Stepwise redesign of a nanobody against Cas2

Target, the CRISPR-associated endonuclease Cas2 from Halomonas (possibly one domain of it): MAVTGVNWLVCYDIRDSRRLRRVHRCCRHWGMPLQRSVFACALKAEDLGVMIEELRSLMDEGEDDVRLYPIEDLANAIIQGTTRLPLMVESLIRMQQQGIVDDDREPEG
Starting nanobody, the first parent sequence, numbered sequentially along the chain: EVQLVESGGGLVQAGESLRLSCAASGSSVSEMYVGWYRQPPGKQREGVAAITALGRTFYAESVKGRFAISKANAKNTVYLQMNSLRPEDTAVYYCKVIIWGFLYWGQGTQVTVSS

In silico complex, binder last:
């Protein structure tokens, strides 16, 4: 098993509350929340394609906006304000920075 | 902590069927993307089939119509039914799970299809 770095930001603006709930739940399955309506995903191209098609099935292309931005990683992100990264995302960033890629047994934590 | 146990591989003749299982523990398959991947001898690992947390299924063109992926939530297991097997389907098959942004791989199960 390898720990893959975060390489996509998924950002959305969904106009309907029901569609918003579904898109949010979808993103929660695929990635980690960074801030309101923004998720970080570590996905290779084949998995990304699956997520994009799933998101498209949940949105209304006439009203809604979903954007995916490639990024190198979050190691050099500058965070200001009262919002904090979720602990899971911070752990993933630390693992990337430390080069921890594989454990042939269960990782701690 | 998610753990995956793959099973169902083996040696079969061309035209026969096998069913691979990916049994998960530590979380519910209803919350998981589960993909099956294979690595043929001397080749790179390639995607075969996937089922998302919301139940949407995807297949590689080379297996469409022959393979079927499904979830059994009661058994917390994802299956890959492989019908009409061909020698070129020979590979080590792996399940991969994505849940809450974390990625987990199984150890792999060998499928060998003789002509």
């Amino acid at each position: 098993m390898a720990v893959t770095g975060v390489n996509w930001l998924v950002c959305y603006d969904i106009r309907d509350s029901r569609r918003l709930r579904r898109v949010h739940r979808c993103c929660r399955h695929w990635g980690m929340p960074l801030q309101r309506s923004v998720f970080a995903c570590a996905l290779k191209a084949e998995d990304l394609g699956v997520m994009i098609e799933e998101l498209r099935s949940l949105m209304d292309e006439g009203e809604d906006d979903v954007r995916l931005y490639p990024i190198e990683d979050l190691a050099n992100a500058i965070i200001q304000g009262t919002t904090r990264l979720p602990l899971m995302v911070e752990s993933l960033i630390r693992m990337q920075q430390q080069g921890i890629v594989d454990d042939d047994r269960e990782p701690e934590g | 902590e998610v753990q995956l146990v793959e099973s169902g591989g083996g040696l079969v003749q061309a035209g026969e069927s096998l069913r691979l299982s990916c049994a998960a523990s530590g979380s519910s398959v209803s919350e998981m993307y589960v993909g099956w991947y294979r690595q043929p001898p001397g080749k790179q690992r390639e995607g075969v089939a996937a089922i998302t947390a919301l139940g949407r299924t995807f297949y590689a063109e080379s297996v469409k119509g022959r393979f079927a992926i499904s979830k059994a939530n009661a058994k917390n297991t994802v299956y890959l039914q492989m019908n009409s097997l061909r020698p070129e389907d020979t590979a080590v098959y792996y399940c991969k799970v994505i849940i809450w942004g974390f990625l987990y791989w199984g150890q792999g199960t060998q499928v060998t299809v003789s002509s």
Nobody measured binding here; the structures and the outcomes below all come from a structure prediction model.

1. The first step made three swaps: Ala53Thr in CDR2, and Trp100Leu and Gly101Tyr in CDR3. In the parent sequence, Ala53 lay against the target's His29. Trp100 covered Arg28 and His29 and shared a backbone-to-backbone hydrogen bond with His29, while Gly101 made only light contact with target residues 29 to 32. The variant came out far behind in the prediction, so the parent sequence stayed. The model settled on no reliable pose, leaving no new contacts to read, and the old contacts alone don't show which swap was at fault.

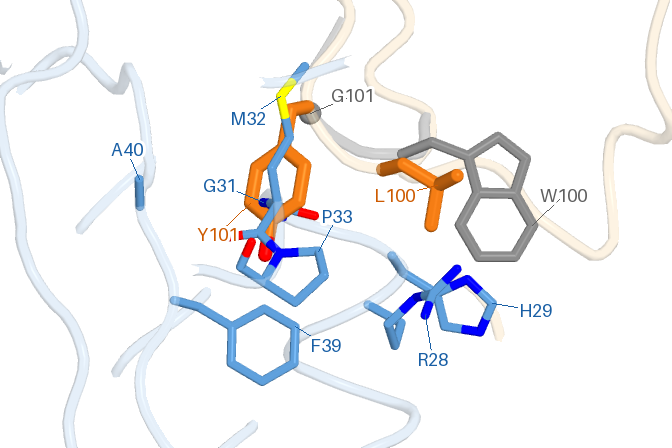
Close-up of Trp100Leu and Gly101Tyr laid onto the earlier design's pose, with the old side chains gray, the new ones orange and target residues, including Arg28, His29 and Met32, blue. These views use one predicted model apiece and draw its polar contacts as dashes; only those that persist from model to model count as bonds in the text.

2. Next came Tyr33Phe in CDR1 with Ile99Ser and Trp100Glu in CDR3. Tyr33 rested on the target's Trp30, Asp47 and Val50 and hydrogen-bonded to Asp47. Ile99 grazed His29, and Trp100 held the contacts described in step 1. By the model, this variant was far less likely to bind, and the parent sequence was kept. Again the binding pose was unreliable. Ser99 is smaller and more polar than isoleucine, so lost contact with His29 may have contributed, though the three swaps can't be separated.

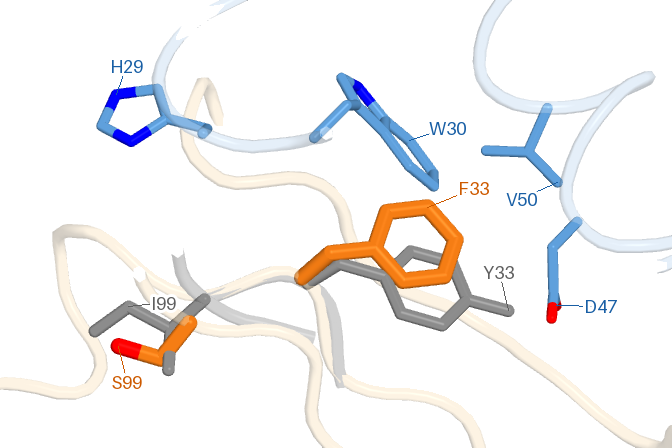
Close-up of Tyr33Phe and Ile99Ser laid onto the earlier design's pose, with the target's His29, Trp30, Asp47 and Val50.

3. This step combined Tyr33Lys in CDR1 with Arg56Tyr and Phe58Tyr in CDR2. Tyr33 had the contacts given in step 2. Arg56 formed a salt bridge with the target's Glu53 and lay along Glu54; Phe58 sat against Val50 and Glu53. The combination was predicted to be very harmful, and the parent sequence did not change. No pose could be trusted. Lysine has no aromatic ring to set against Trp30, which is one possible reason, but the other two swaps may have mattered as much.

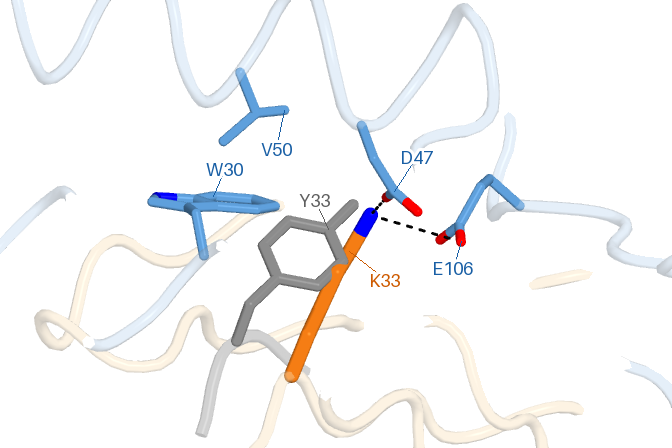
Close-up of Tyr33Lys, with the target's Trp30, Asp47, Val50 and Glu106.

4. Tyr33Ser in CDR1 was joined by Gly101Glu and Leu103Phe in CDR3. Tyr33 still bridged Trp30, Asp47 and Val50, Gly101 lightly touched residues 29 to 32 of the target, and Leu103 brushed Met1. The variant finished far behind the parent sequence, which was retained. Its placement on the target was too uncertain to interpret. A likely contributor is the negative charge of Glu101, poorly suited to a place beside the apolar Met32.

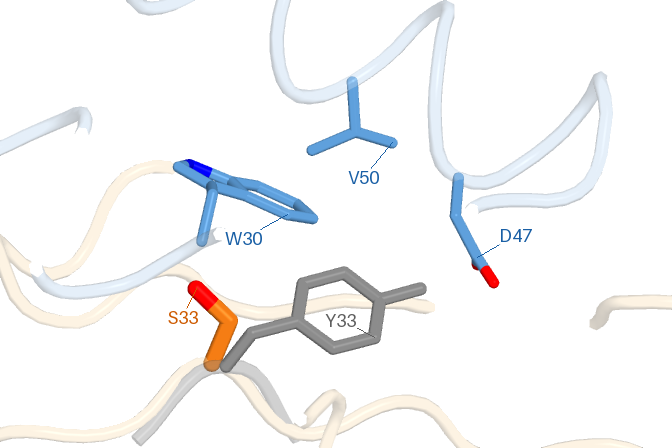
Close-up of Tyr33Ser laid onto the earlier design's pose, with the target's Trp30, Asp47 and Val50.

5. The swaps here were Leu54Tyr and Arg56Lys in CDR2 and Gly101Ser in CDR3. Leu54 rested on the target's Glu54 and Leu58, and Arg56 paired with Glu53. Gly101 had only its light contacts. The model rated the variant less likely to bind, a plain loss rather than a large one, and the parent sequence stood. Without a dependable pose the cause is unclear. Lys56 keeps the positive charge of arginine, so a change of charge there can't be the explanation.

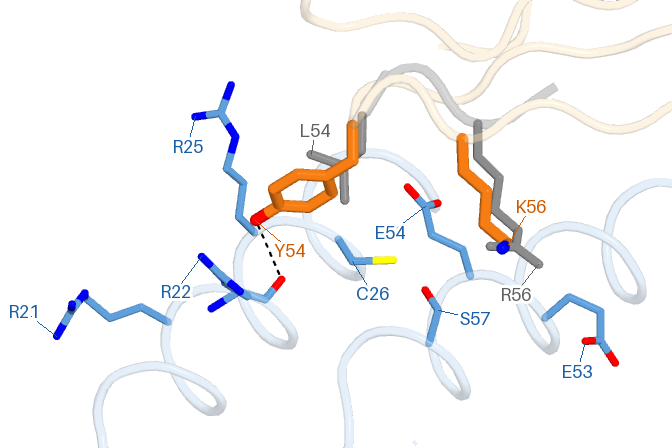
Close-up of Leu54Tyr and Arg56Lys, with target residues including Arg22, Arg25, Glu53, Glu54 and Ser57.

6. Phe58Tyr in CDR2 was tried with Leu103Trp and Tyr104Gly in CDR3. Phe58 lay against the target's Val50 and Glu53, while Leu103 and Tyr104 each made slight contact with Met1. The result was predicted to be strongly harmful, and the parent sequence remained in place. The model offered no firm pose. The hydroxyl that tyrosine adds may sit poorly beside the apolar Val50, but this step doesn't isolate that swap.

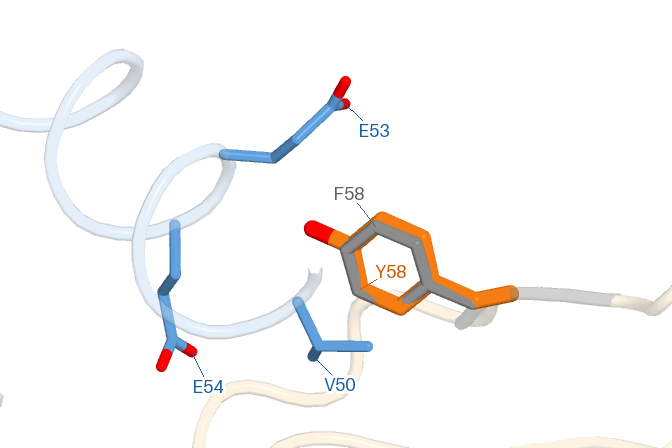
Close-up of Phe58Tyr laid onto the earlier design's pose, with the target's Val50, Glu53 and Glu54.

7. Glu31Asp in CDR1, Arg56Tyr in CDR2 and Gly101Leu in CDR3 were made together. Glu31 just reached the target's His29, Arg56 held its salt bridge with Glu53, and Gly101 had only light contacts. This variant came out ahead and became the new parent sequence. The pose shifted. Leu101 now rested on Met32, Cys41 and Met88, Tyr56 lay on Glu54 and Leu58, and Asp31 still grazed His29. Leu54 reached Arg25 and Cys26, and Lys96 gained a salt bridge with Glu46. In exchange, the Arg56 salt bridge, the Tyr33 hydrogen bond to Asp47 and the contact of Ile98 with Trp30 were lost. The likeliest reason for the gain is an apolar side chain at 101 meeting an apolar patch.

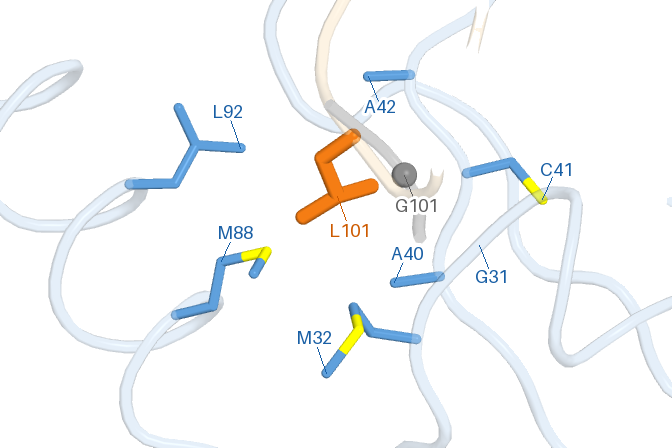
Close-up of Gly101Leu, with target residues including Met32, Cys41, Met88 and Leu92.

8. Ala53Gly and Phe58Leu in CDR2 accompanied Trp100Lys in CDR3. Ala53 touched the target's His29, and Phe58 covered Val50 and Glu53. In the shifted pose, Trp100 lay on Met32 and Met88 and kept its backbone pairing with His29. The variant was predicted to be far better and was carried forward as the parent sequence. Lys100 kept all of those contacts, and its side chain added a hydrogen bond to the backbone of Arg28, despite the like charge nearby. Leu58 held the same neighbors as phenylalanine, and Gly53 kept a faint touch on His29. Elsewhere, Arg45 met Glu106. The added hydrogen bond may explain part of the gain, though the other swaps could share in it.

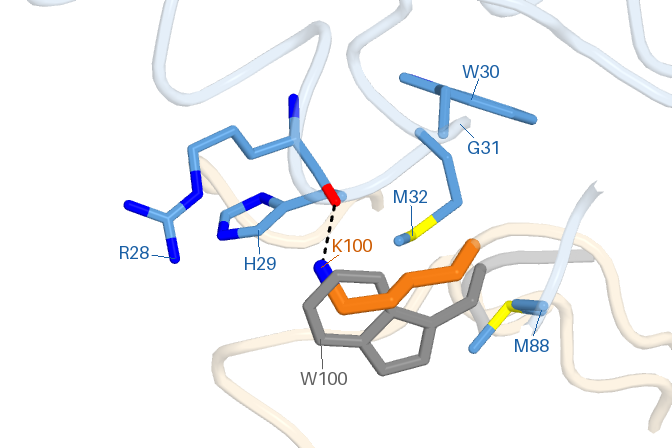
Close-up of Trp100Lys, with target residues including Arg28, His29, Met32 and Met88.

9. Thr52Ile and Tyr56Trp in CDR2 were paired with Phe102Arg in CDR3. Thr52 hydrogen-bonded to the target's Glu54, Tyr56 spread over Glu53, Glu54 and Ser57, and Phe102 sat against Met1 and Met88. The variant fell far behind in the prediction, and the parent sequence was unchanged. No trustworthy pose emerged. One plausible reason is that Arg102 would bring a charge to two apolar methionines.

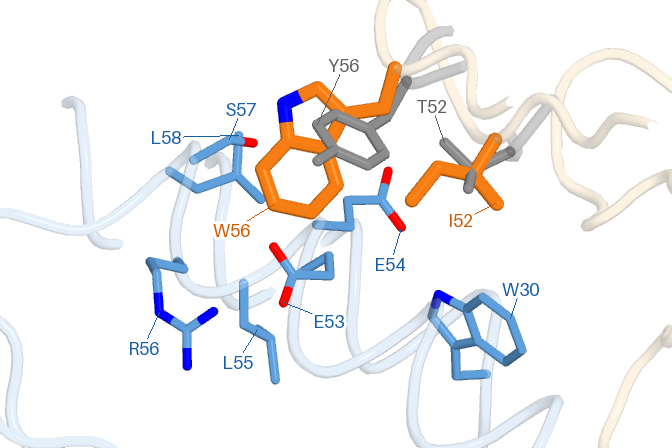
Close-up of Thr52Ile and Tyr56Trp laid onto the earlier design's pose, with target residues including Trp30, Glu53, Glu54 and Ser57.

10. Tyr33Phe in CDR1, Tyr56Arg in CDR2 and Lys100Ser in CDR3 followed. Tyr33 now covered the target's Trp30 and Val50, and Tyr56 lay over Glu53, Glu54 and Ser57. Lys100 held the backbone of Arg28 and the side chains of Met32 and Met88. By the model, the new combination was much less likely to bind, so the parent sequence was kept. The pose was again unreliable. Serine is much shorter than lysine and probably couldn't reach all the same partners.

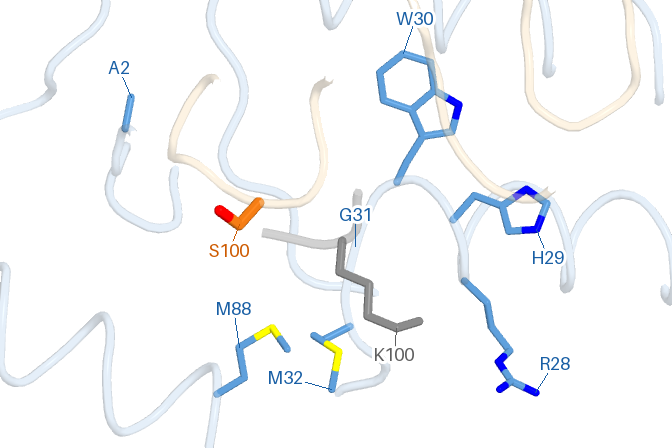
Close-up of Lys100Ser laid onto the earlier design's pose, with target residues including Arg28, His29, Met32 and Met88.

11. Thr52Arg in CDR2 was combined with Leu101Ile and Phe102Lys in CDR3. Thr52 bonded to the target's Glu54, and Phe102 rested on Met1 and Met88. Leu101 was surrounded by Met32, Cys41, Met88, Val89 and Leu92. The trio was predicted to be very harmful, and the parent sequence held. The model couldn't place the variant with confidence. Lys102 would set a charge beside Met1 and Met88, a possible cause, whereas isoleucine is so like leucine in size and polarity that its part is hard to judge.

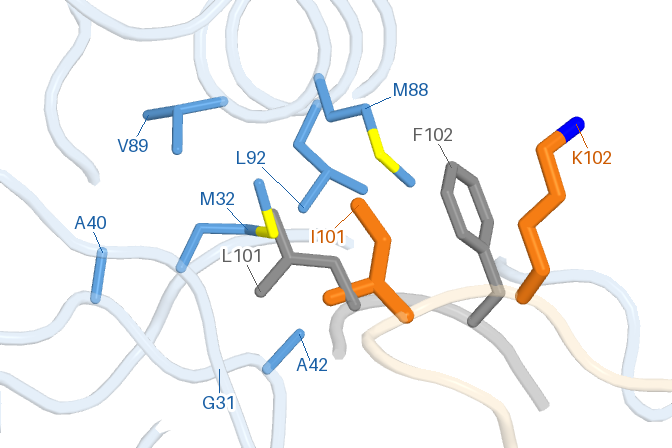
Close-up of Leu101Ile and Phe102Lys, with target residues including Met32, Met88, Val89 and Leu92.

12. Leu58Ile in CDR2 was made with Ile99Tyr and Leu101Phe in CDR3. Leu58 sat on the target's Val50 and Glu53, Ile99 only grazed His29, and Leu101 occupied the apolar patch described in step 11. The variant came out ahead and replaced the parent sequence. Phe101 kept every contact of Leu101 and added Val6, Ala40 and Ala42. Tyr99 now lay firmly on His29, and the backbone of Asp31 hydrogen-bonded to that same residue. Ile58 kept Val50 but let go of Glu53, and Leu103 lost a backbone pairing with Ala2. The larger apolar ring at 101 probably helped by covering more of the patch, although Tyr99 may have helped too.

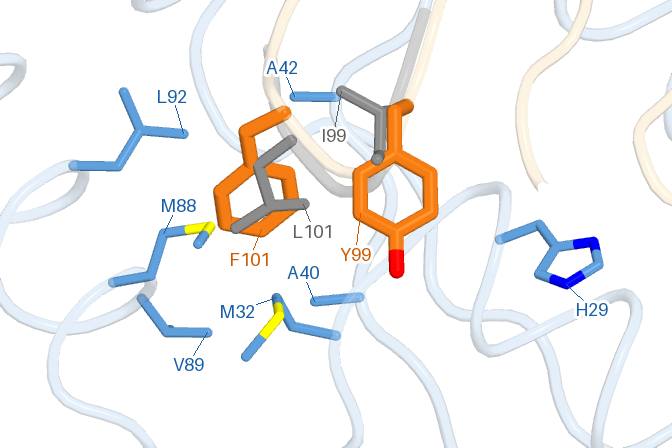
Close-up of Ile99Tyr and Leu101Phe, with target residues including His29, Met32, Met88 and Leu92.

13. Tyr33Phe in CDR1 and Tyr56Arg in CDR2 returned, this time with Phe101Gly in CDR3. Tyr33 rested on the target's Trp30 and Val50, Tyr56 on Glu53, Glu54 and Ser57, and Phe101 on the whole apolar patch. The variant dropped far behind, leaving the parent sequence as it was. Here the contacts could be read. Phe33 kept both of its neighbors, but Arg56 made only light contact with Val50, Glu53 and Glu54, and Gly101 lost the patch entirely. The pose shifted, Tyr99 left His29, and Lys100 lost its bond to the Arg28 backbone. The missing side chain at 101 is a likely cause.

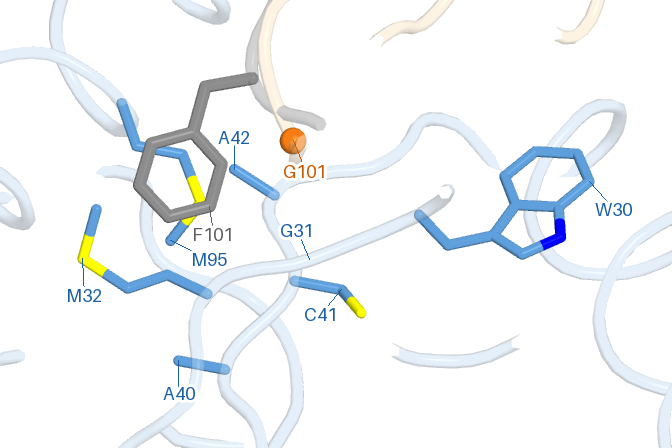
Close-up of Phe101Gly, with target residues including Trp30, Met32, Cys41 and Met95.

14. Asp31Ile and Tyr33Gly, both in CDR1, were joined by Phe101Asn in CDR3. Asp31 lay on the target's His29 and bonded to it through its backbone, Tyr33 covered Trp30 and Val50, and Phe101 filled the apolar patch. The model judged the variant far less likely to bind, and the parent sequence was retained. No pose was secure enough to describe. Asparagine is polar and smaller than phenylalanine, so it probably suited the patch poorly; the CDR1 swaps may have added to the loss.

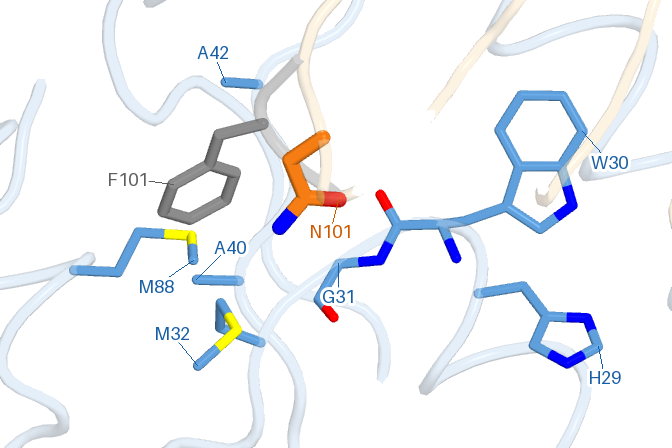
Close-up of Phe101Asn laid onto the earlier design's pose, with target residues including His29, Met32, Ala40 and Met88.

15. Tyr56Pro in CDR2 was set beside Phe101Leu and Leu103Ile in CDR3. Tyr56 covered the target's Glu53, Glu54 and Ser57, Phe101 sat in the apolar patch, and Leu103 touched Val3. Together the swaps were predicted to be very harmful, and the parent sequence stayed. Leu101 still covered Met32, Cys41, Met88, Val89 and Leu92, but Pro56 made only faint contact with its old neighbors, and Ile103 moved from Val3 to a light touch on Asp47. The hydrogen bonds from Thr52 to Glu54 and from the Asp31 backbone to His29 disappeared. The smaller, ring-free surface of Pro56 may be part of the reason.

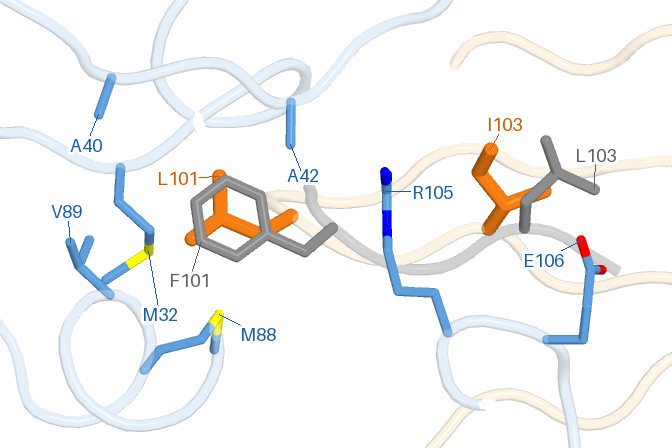
Close-up of Phe101Leu and Leu103Ile, with target residues including Met32, Met88, Val89 and Glu106.

16. Three arginines went in at once: Tyr33Arg in CDR1, and Thr52Arg and Tyr56Arg in CDR2. Tyr33 lay on the target's Trp30 and Val50, Thr52 bonded to Glu54, and Tyr56 covered Glu53, Glu54 and Ser57. The variant came out far behind, and the parent sequence remained. Its pose was not dependable. Positive charges near Glu53 and Glu54 might have been expected to help, so the loss of two aromatic rings is a more plausible, though untested, reason.

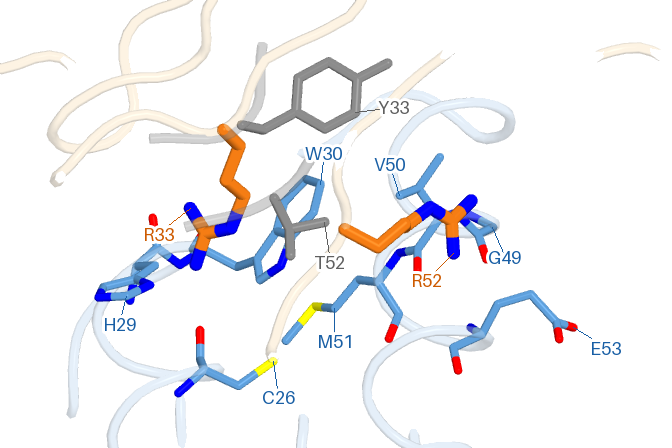
Close-up of Tyr33Arg and Thr52Arg laid onto the earlier design's pose, with target residues including Trp30, Val50 and Glu53.

The best design overall was the parent sequence set in step 12, predicted to be far better than the start. It carries Glu31Asp, Ala53Gly, Arg56Tyr, Phe58Ile, Ile99Tyr, Trp100Lys and Gly101Phe.

Final design: EVQLVESGGGLVQAGESLRLSCAASGSSVSDMYVGWYRQPPGKQREGVAAITGLGYTIYAESVKGRFAISKANAKNTVYLQMNSLRPEDTAVYYCKVIYKFFLYWGQGTQVTVSS

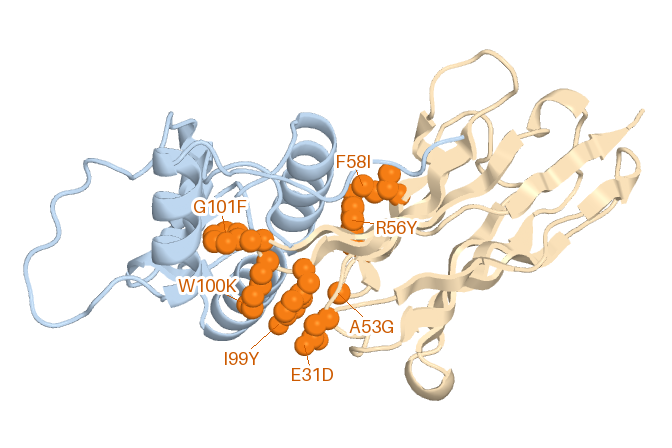
The whole final complex, with the target pale blue, the binder pale orange and the side chains that differ from the start shown as orange spheres.

What this target wants from a binder

The predictions favor a large apolar side chain at binder position 101, facing the target's Met32, Cys41, Met88, Val89 and Leu92. Leucine and then phenylalanine arrived in variants that came out ahead, while glycine, serine, asparagine, glutamate and tyrosine appeared only in combinations that fell behind. Leucine also fell behind when it replaced phenylalanine, alongside two other swaps. At 102, phenylalanine beside Met1 and Met88 is favored; both swaps to a positive charge were in losing sets.

Position 100 seems to suit lysine, which reaches the backbone of Arg28 and still covers Met32 and Met88. At 99, tyrosine on His29 looks better than a small polar residue. Lys96, never varied, bridges Glu46 and Asp47 in the final model.

Across the acidic helix, the predictions favor tyrosine at 56, against Glu53, Glu54 and Ser57, and threonine at 52, bonded to Glu54. Adding arginine there, despite the opposite charge, never came out ahead. Position 58 appears to want an apolar side chain on Val50, without a hydroxyl. Tyr33, on Trp30 and Val50, is best left alone, since every set that changed it lost.

Because swaps were always made in threes, these are leanings rather than proofs. The things to avoid are charged or polar groups in the methionine-rich patch, and losing the aromatic rings at 33 and 56.